# Fv contacts on an asterid AB hydrolase-1 domain-containing protein

A loop glutamate, held by hydrogen bonds from tyrosine and serine side chains of the starting antibody Fv, was the most distinctive residue of this site. The target was an AB hydrolase-1 domain-containing protein from asterids, possibly a single domain of it.

Target sequence: MENIQHKYVEVRGLKLHVAEIETGPAVVFLHGFPEIWYSWRHQMIALSTAGFRAIAPDYRGYGLSEMPPEPEKTTFRDLIDDLLAILDSFGIPKVFSKFTA

Starting Fv: VH: DVQLQESGPSLVKPSQTLSLTCSVTGDSINSVFWSWIRKFPGNRLEYMGYVSDSGGTFYNPSLKSRISITRDTSKNQYYLDLNSVTTEDTATYYCANLFQDYWGQGTLVTVSA VL: DIVLTQSPATLSVTPGNSVSLSCRASQSIDLVLHWYQQKSHESPRLLIKYAEERLSGIPSRFSGSGSGTDFTLSINSVETEDFGMYFCQQVLKKPWTFGGGTKLEIK

This is the structural model for those sequences.
Amino acid sequence: MENIQHKYVEVRGLKLHVAEIETGPAVVFLHGFPEIWYSWRHQMIALSTAGFRAIAPDYRGYGLSEMPPEPEKTTFRDLIDDLLAILDSFGIPKVFSKFTA
Amino acid sequence: DVQLQESGPSLVKPSQTLSLTCSVTGDSINSVFWSWIRKFPGNRLEYMGYVSDSGGTFYNPSLKSRISITRDTSKNQYYLDLNSVTTEDTATYYCANLFQDYWGQGTLVTVSA
Amino acid sequence: DIVLTQSPATLSVTPGNSVSLSCRASQSIDLVLHWYQQKSHESPRLLIKYAEERLSGIPSRFSGSGSGTDFTLSINSVETEDFGMYFCQQVLKKPWTFGGGTKLEIK
């Protein structure tokens, strides 16, 4: 847990929280509902010891990310656009992803 | 090593605006949720809202647009304005940043005629 | 809003004995629950985050458990400095909400 870093990326006026550990080929963990980045903590640590960079964002309105002005109007497209902006901010052109079951 | 301190009046009359200042000192890196929280008589805690470094805000719907939280980055301060107060707004008011567990010492505000 | 119900409201204990404090959520909050201690005339102090993760500097006699809707804070061998108020808080969705508190007092 001490090795996990916490960063923010600003996307269209919202500060979005990202948990990150290590360097190397990037793997992105996408939490389910009602979850946050913390659900991936053990997998992130395990993957980092295998030489991967693990990244787990909090979706807008969840956990340590800001609440959008009208959270009930959040679409799947908004979440995809947030993810793309986060990857671009981190300089990641290609990732391996893991989704919550 | 971040320190928060509330300042403002301890007595406000009904129908007036309660205005408080939170002064922040120390390093505030990665702190987004500059918050106000109040504790009513009887120990009930209420999260009132935040202002972020980017100027975004969130207000608890329970406050019915009576609330405004603003900041002045040049003074490293943020502010609470609560309009049209009643005696039910009597509480100890805290400024806080909960991600890093920083709290001010709290200031009691009494709303009384 | 997510409602957190803490029980009991008051818990009297002789120092040296162990206690458990309950927090129940009105809907699932996964593990996204924090526990605070507030002593008289002090600001709240975070003890446990994410239901079970004790902060650095918090005595090992404090522990947390639970997930979903039912959560417990346990204090093994209560010490005199432990008396005060205890609050749970959900931080899954805003507005973040607190439980009504449990007062831990000397028996």

None of these binders was made or assayed, and all structures and binding effects were predictions. Numbering runs sequentially along each chain rather than by an antibody scheme. Binder residues are marked VH or VL, and all others belong to the target. Each step was made from, and compared with, the best design so far, called the template.

## The VL loops and VH Tyr50

The first step combined threonine in place of VL Val32, serine in place of VL Tyr50 and threonine in place of VL Leu92, and predicted binding was much weaker. The valine had rested against Ile36, the tyrosine against Tyr38, and the leucine against Pro34, Glu35 and Tyr62. The variant could not be placed reliably on the target. Small polar side chains probably covered this largely nonpolar surface poorly, though no single mutation could be blamed.

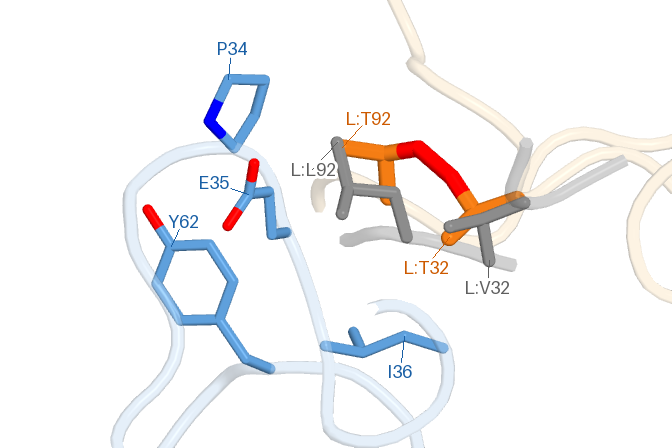
Threonines in place of VL Leu92 and VL Val32, overlaid on the template's pose, with old side chains gray, new ones orange and target Pro34, Glu35, Ile36 and Tyr62 blue. Each close-up shows one of several predicted models, with close polar atoms joined by dashes; some don't hold up in repeat predictions, and the text doesn't count them.

Lysine in place of VH Tyr50 also made predicted binding much weaker. This CDR-H2 tyrosine had lain against Glu66 and hydrogen-bonded to both that residue and the Met67 backbone. A positive charge beside a glutamate might look attractive, but no dependable pose emerged. The flexible lysine may have been a poor substitute for a flat ring.

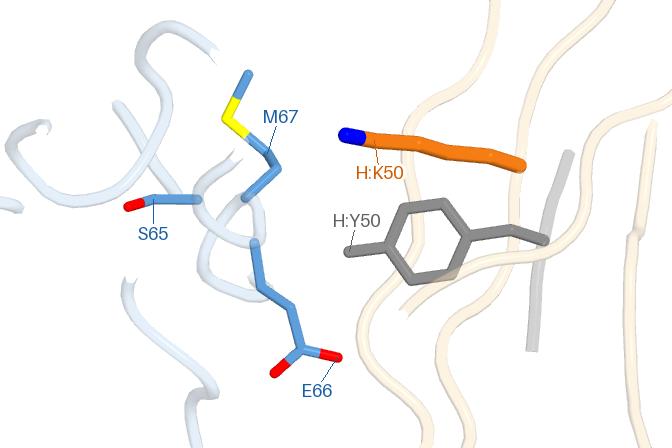
Lysine in place of VH Tyr50, with target Ser65, Glu66 and Met67.

With phenylalanine in place of VL Tyr50, predicted binding was far weaker. The CDR-L2 tyrosine had leaned on Tyr38, and removing only its hydroxyl left the pose uncertain. That hydroxyl had shown no hydrogen bond to the target, so the contacts did not explain the loss.

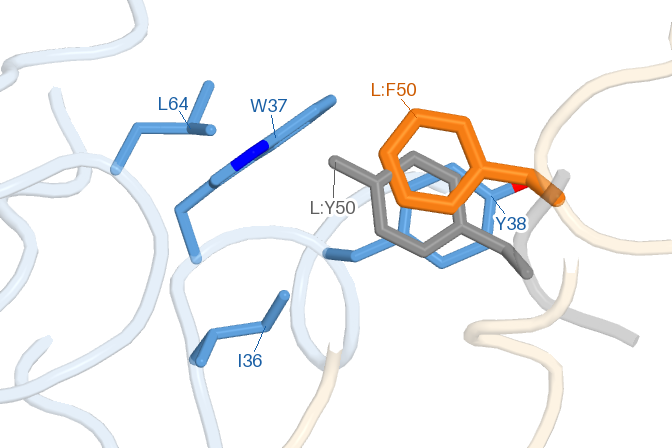
Phenylalanine in place of VL Tyr50, with target Ile36, Trp37, Tyr38 and Leu64.

Glutamine in place of VL Tyr50 likewise gave much weaker predicted binding. It offered a polar tip but no ring to set against Tyr38, and the complex was again unresolved. Together with the phenylalanine result, this suggested that the position needed both ring and hydroxyl.

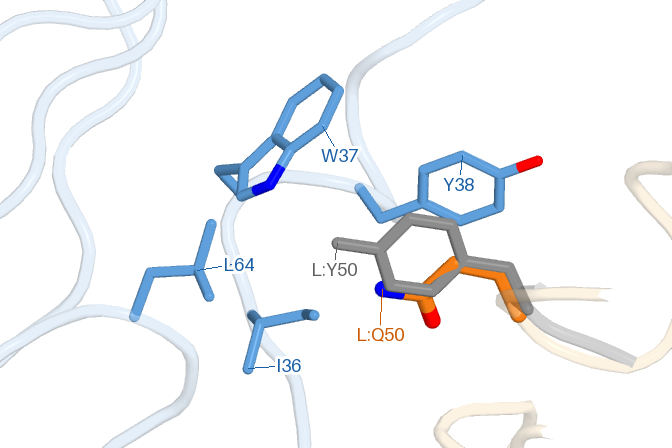
Glutamine in place of VL Tyr50, overlaid on the template's pose, with target Ile36, Trp37, Tyr38 and Leu64.

Tryptophan in place of VL Leu92 weakened predicted binding. The larger CDR-L3 side chain still met Pro34 and Glu35, but the leucine's contact with Tyr62 and its main-chain hydrogen bond with Gly63 were gone. VL Asp30 also lost its hydrogen bond to Ser39, and VL Glu52 its salt bridge to Arg41, while VL Glu53 reached Met1. The bulky indole may have nudged VL out of position.

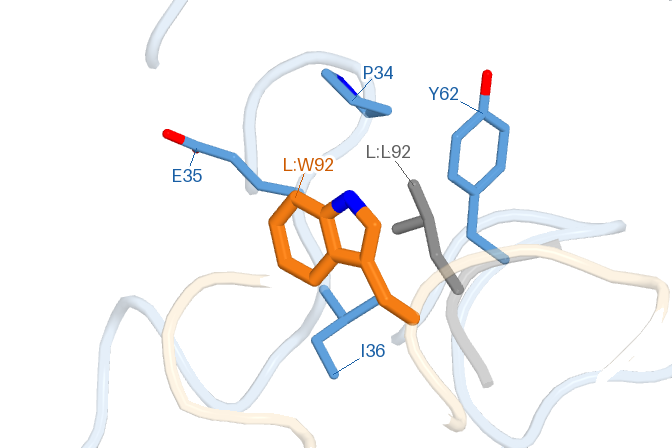
Tryptophan in place of VL Leu92, with target Pro34, Glu35, Ile36 and Tyr62.

## The CDR3 loops at Tyr8 and Tyr62

Aspartate in place of VH Leu98 made predicted binding stronger, and this variant became the template. The CDR-H3 leucine had had no consistent partner on the target, whereas the aspartate hydrogen-bonded to the strand residue Tyr8. A carboxylate is a good acceptor for a tyrosine hydroxyl, which plausibly explained the gain. Elsewhere, VL Trp96 met Leu64, while VH Phe33 left Ser65 and Glu66, and VH Ser54 left Lys15.

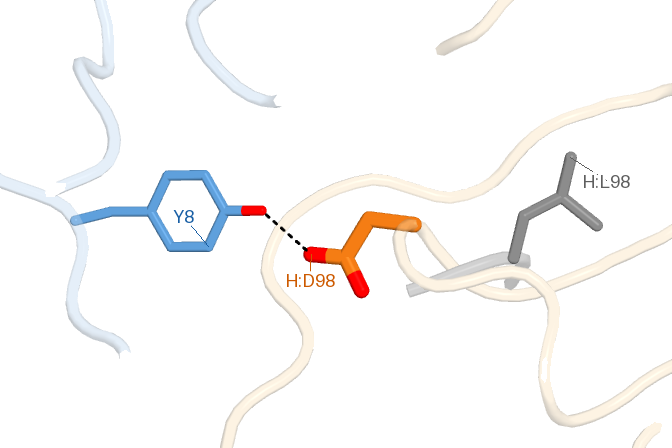
Aspartate in place of VH Leu98, with target Tyr8 and the earlier binder overlaid on the new pose.

Arginine in place of VL Lys93 strengthened predicted binding and was carried forward. The lysine had simply rested on Tyr62. Arginine kept that contact and added hydrogen bonds to Tyr62 and the Gly61 backbone. Since the charge was unchanged, the benefit probably came from the broad guanidinium group and its several donors. VL Leu92 also gained contact with Glu35, and VH Tyr50 replaced VH Ser52 as a hydrogen-bond partner of Glu66.

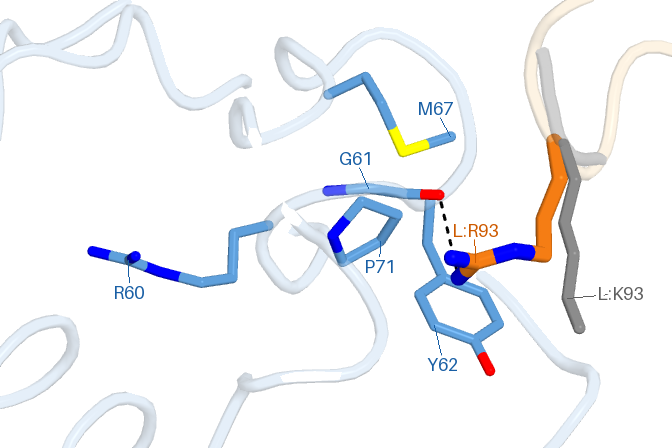
Arginine in place of VL Lys93, with target Arg60, Gly61, Tyr62, Met67 and Pro71.

## CDR-L1 and CDR-H2 at the target's glutamates

Asparagine in place of VL Asp30 left predicted binding about the same, so the template stayed. The aspartate had sat against the like-charged Glu35 while hydrogen-bonding to Ser39. The neutral amide only grazed these residues and Pro34, so relief from repulsion may have been offset by the lost bond.

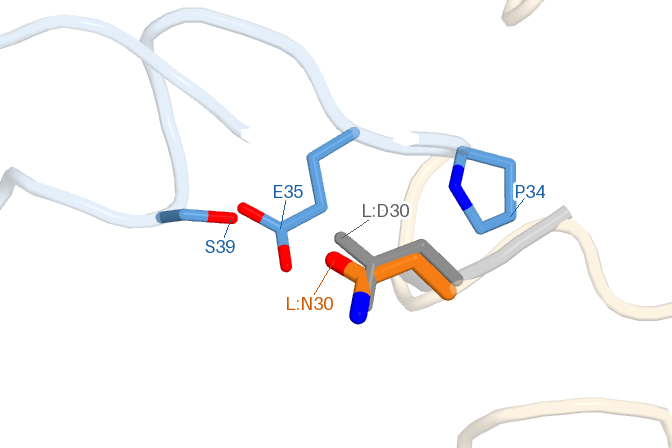
Asparagine in place of VL Asp30, with target Pro34, Glu35 and Ser39.

With histidine in place of VH Tyr50, predicted binding was essentially unchanged, and the mutation was not kept. Histidine gave up the tyrosine's packing and hydrogen bond with Glu66 and made no lasting target contact, although VH Val32 gained one with Lys15. The tyrosine's contacts thus seemed dispensable in this template. A mostly neutral ring may have maintained the local shape where lysine, tried on an earlier template, had not.

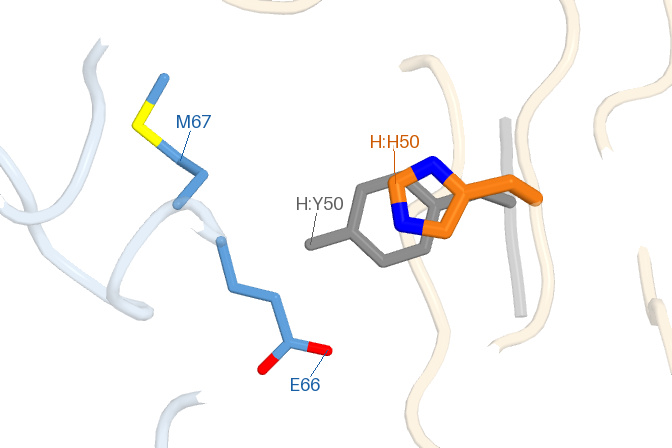
Histidine in place of VH Tyr50, with target Glu66 and Met67.

The next step put arginine in place of VH Gly56, asparagine in place of VL Asp30 and threonine in place of VL Leu31, and predicted binding was stronger. All three entered the template. Where glycine had scarcely reached Glu66, arginine lay along it, formed salt bridges with it and Glu10, and hydrogen-bonded to the Gly13 backbone. VL Asn30 again made only glancing contacts, and VL Thr31 brushed Tyr38 much as the leucine had.

VH Phe33 shifted from Leu64 to Lys15 and Glu66, while hydrogen bonds from VH Tyr50 to Glu66 and from VL Lys94 to the Ser65 backbone were lost. The arginine was the likeliest contributor, but it was never added alone.

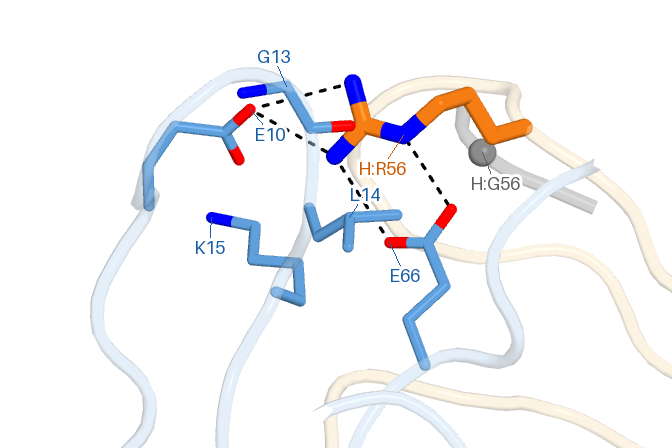
Arginine in place of VH Gly56, with target Glu10, Gly13, Leu14, Lys15 and Glu66.

## CDR-H2 and CDR-L3 around Lys15 and the Gly61–Met67 loop

Lysine in place of VH Arg56, isoleucine in place of VH Phe58 and valine in place of VL Leu92 together made predicted binding much weaker. Lysine kept the Gly13 bond and touched Leu14 and Glu66, but formed neither salt bridge. Isoleucine still met Met67, and valine retained the leucine's contacts except for Glu35. VH Phe33 also moved from Tyr8, Lys15 and Glu66 to Leu64. The missing salt bridges were a plausible cause, though the mutations' effects could not be separated.

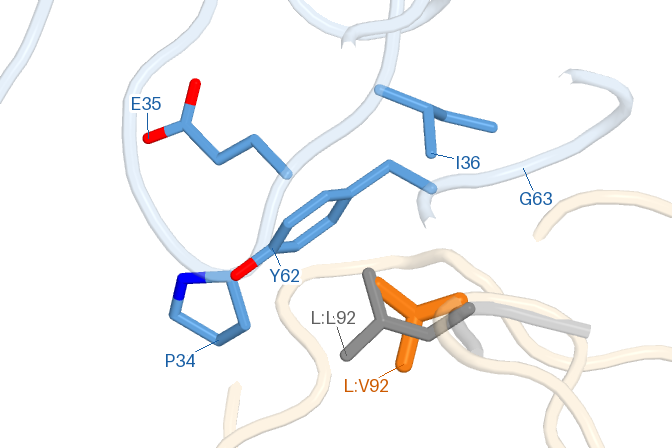
Valine in place of VL Leu92, with target Pro34, Glu35, Ile36, Tyr62 and Gly63.

Glutamine in place of VL Lys94 gave weaker predicted binding. The lysine's hydrogen bond to the Gly63 backbone gave way to packing against Met67, and VH Phe33 shifted as in the previous step. The longer, charged side chain probably suited that stretch of backbone better.

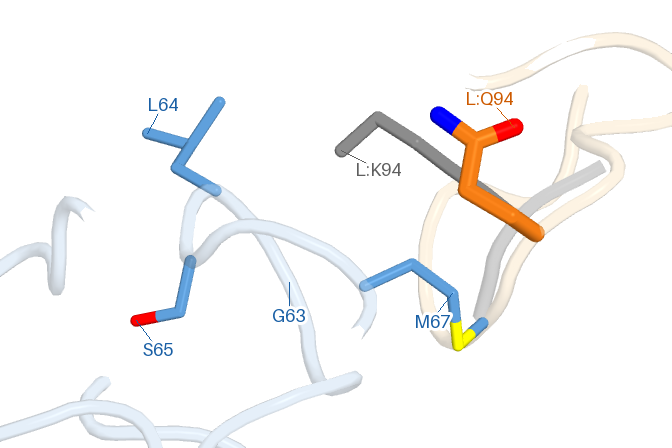
Glutamine in place of VL Lys94, with target Gly63, Leu64, Ser65 and Met67.

With aspartate in place of VH Arg56, predicted binding was weaker. The salt bridges and the Gly13 bond disappeared, and a negative charge now sat near Glu10 and Glu66, where repulsion was likely. New contacts from VH Ser52 and VH Ser54 to Lys15 apparently did not compensate.

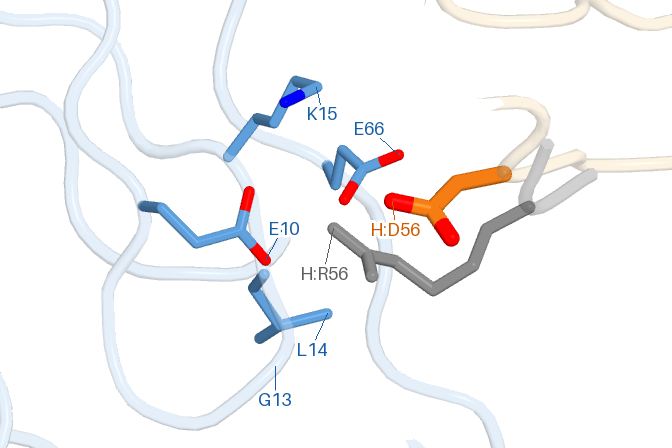
Aspartate in place of VH Arg56, with target Glu10, Gly13, Leu14, Lys15 and Glu66.

Glycine in place of VL Arg93 left predicted binding far weaker. Without a side chain, the position lost its hydrogen bonds and its packing with Tyr62, keeping only a faint contact with Gly61. Glycine may also have loosened CDR-L3, whose neighboring residues both bonded to Gly63.

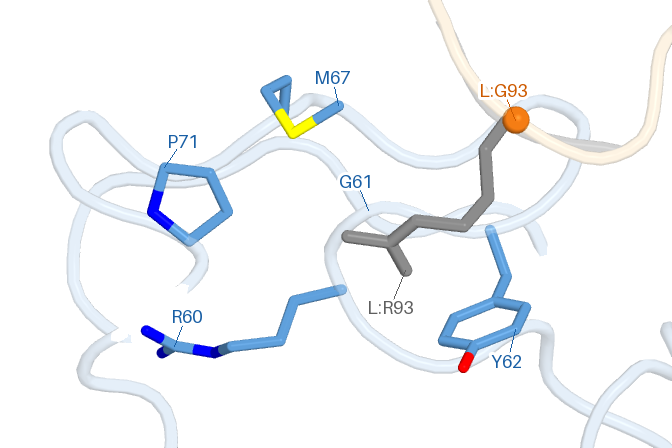
Glycine in place of VL Arg93, with target Arg60, Gly61, Tyr62, Met67 and Pro71.

Glycine in place of VH Asp53 weakened predicted binding. The aspartate had formed a salt bridge with Lys15, whereas glycine held no stable contact, and VH Phe33 slipped off Lys15 and Glu66. Losing the charge pair was the simplest explanation.

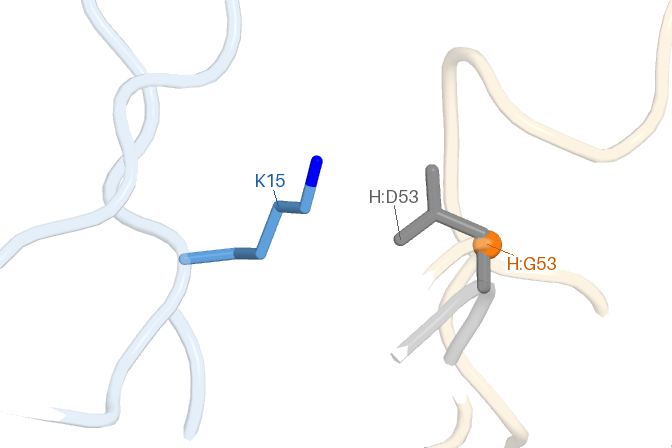
Glycine in place of VH Asp53, with target Lys15.

## The whole interface

The best design came from the tenth step, and its predicted binding was much stronger than that of the starting Fv, with a confidently modelled interface. Its new residues were VH Arg56, VH Asp98, VL Asn30, VL Thr31 and VL Arg93.

Best design: VH: DVQLQESGPSLVKPSQTLSLTCSVTGDSINSVFWSWIRKFPGNRLEYMGYVSDSGRTFYNPSLKSRISITRDTSKNQYYLDLNSVTTEDTATYYCANDFQDYWGQGTLVTVSA VL: DIVLTQSPATLSVTPGNSVSLSCRASQSINTVLHWYQQKSHESPRLLIKYAEERLSGIPSRFSGSGSGTDFTLSINSVETEDFGMYFCQQVLRKPWTFGGGTKLEIK

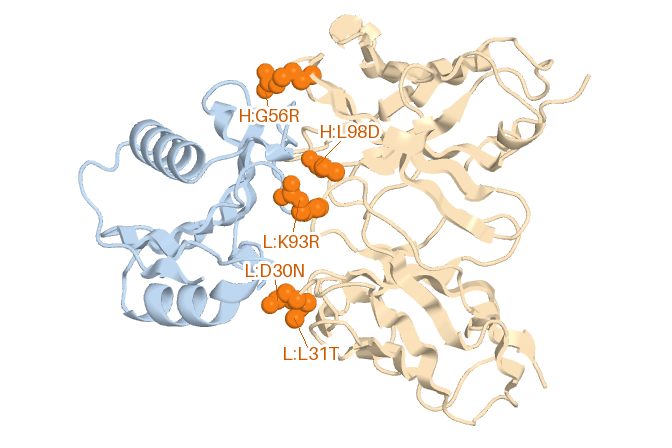
The whole complex, with the target pale blue, the binder pale orange and side chains that differ from the start as orange spheres.

On VH, the predictions favored side chains matched to polar target groups: arginine at 56 between Glu10 and Glu66, aspartate at 53 facing Lys15, and aspartate at 98 bonding to Tyr8. VH Val32, VH Phe33, VH Phe58 and VH Phe99 supplied packing, though none was varied alone. On VL, they favored tyrosine at 50 against Ile36 and Tyr38, leucine at 92 between Pro34 and Tyr62, arginine at 93 for Gly61 and Tyr62, and lysine at 94 for the Gly63 backbone.

Histidine at VH 50 and asparagine at VL 30 were tolerated. The predictions argued against lysine at VH 50, an acid at VH 56, tryptophan at VL 92, glutamine at VL 94, glycine at VH 53 or VL 93, and giving up either the ring or the hydroxyl of VL Tyr50.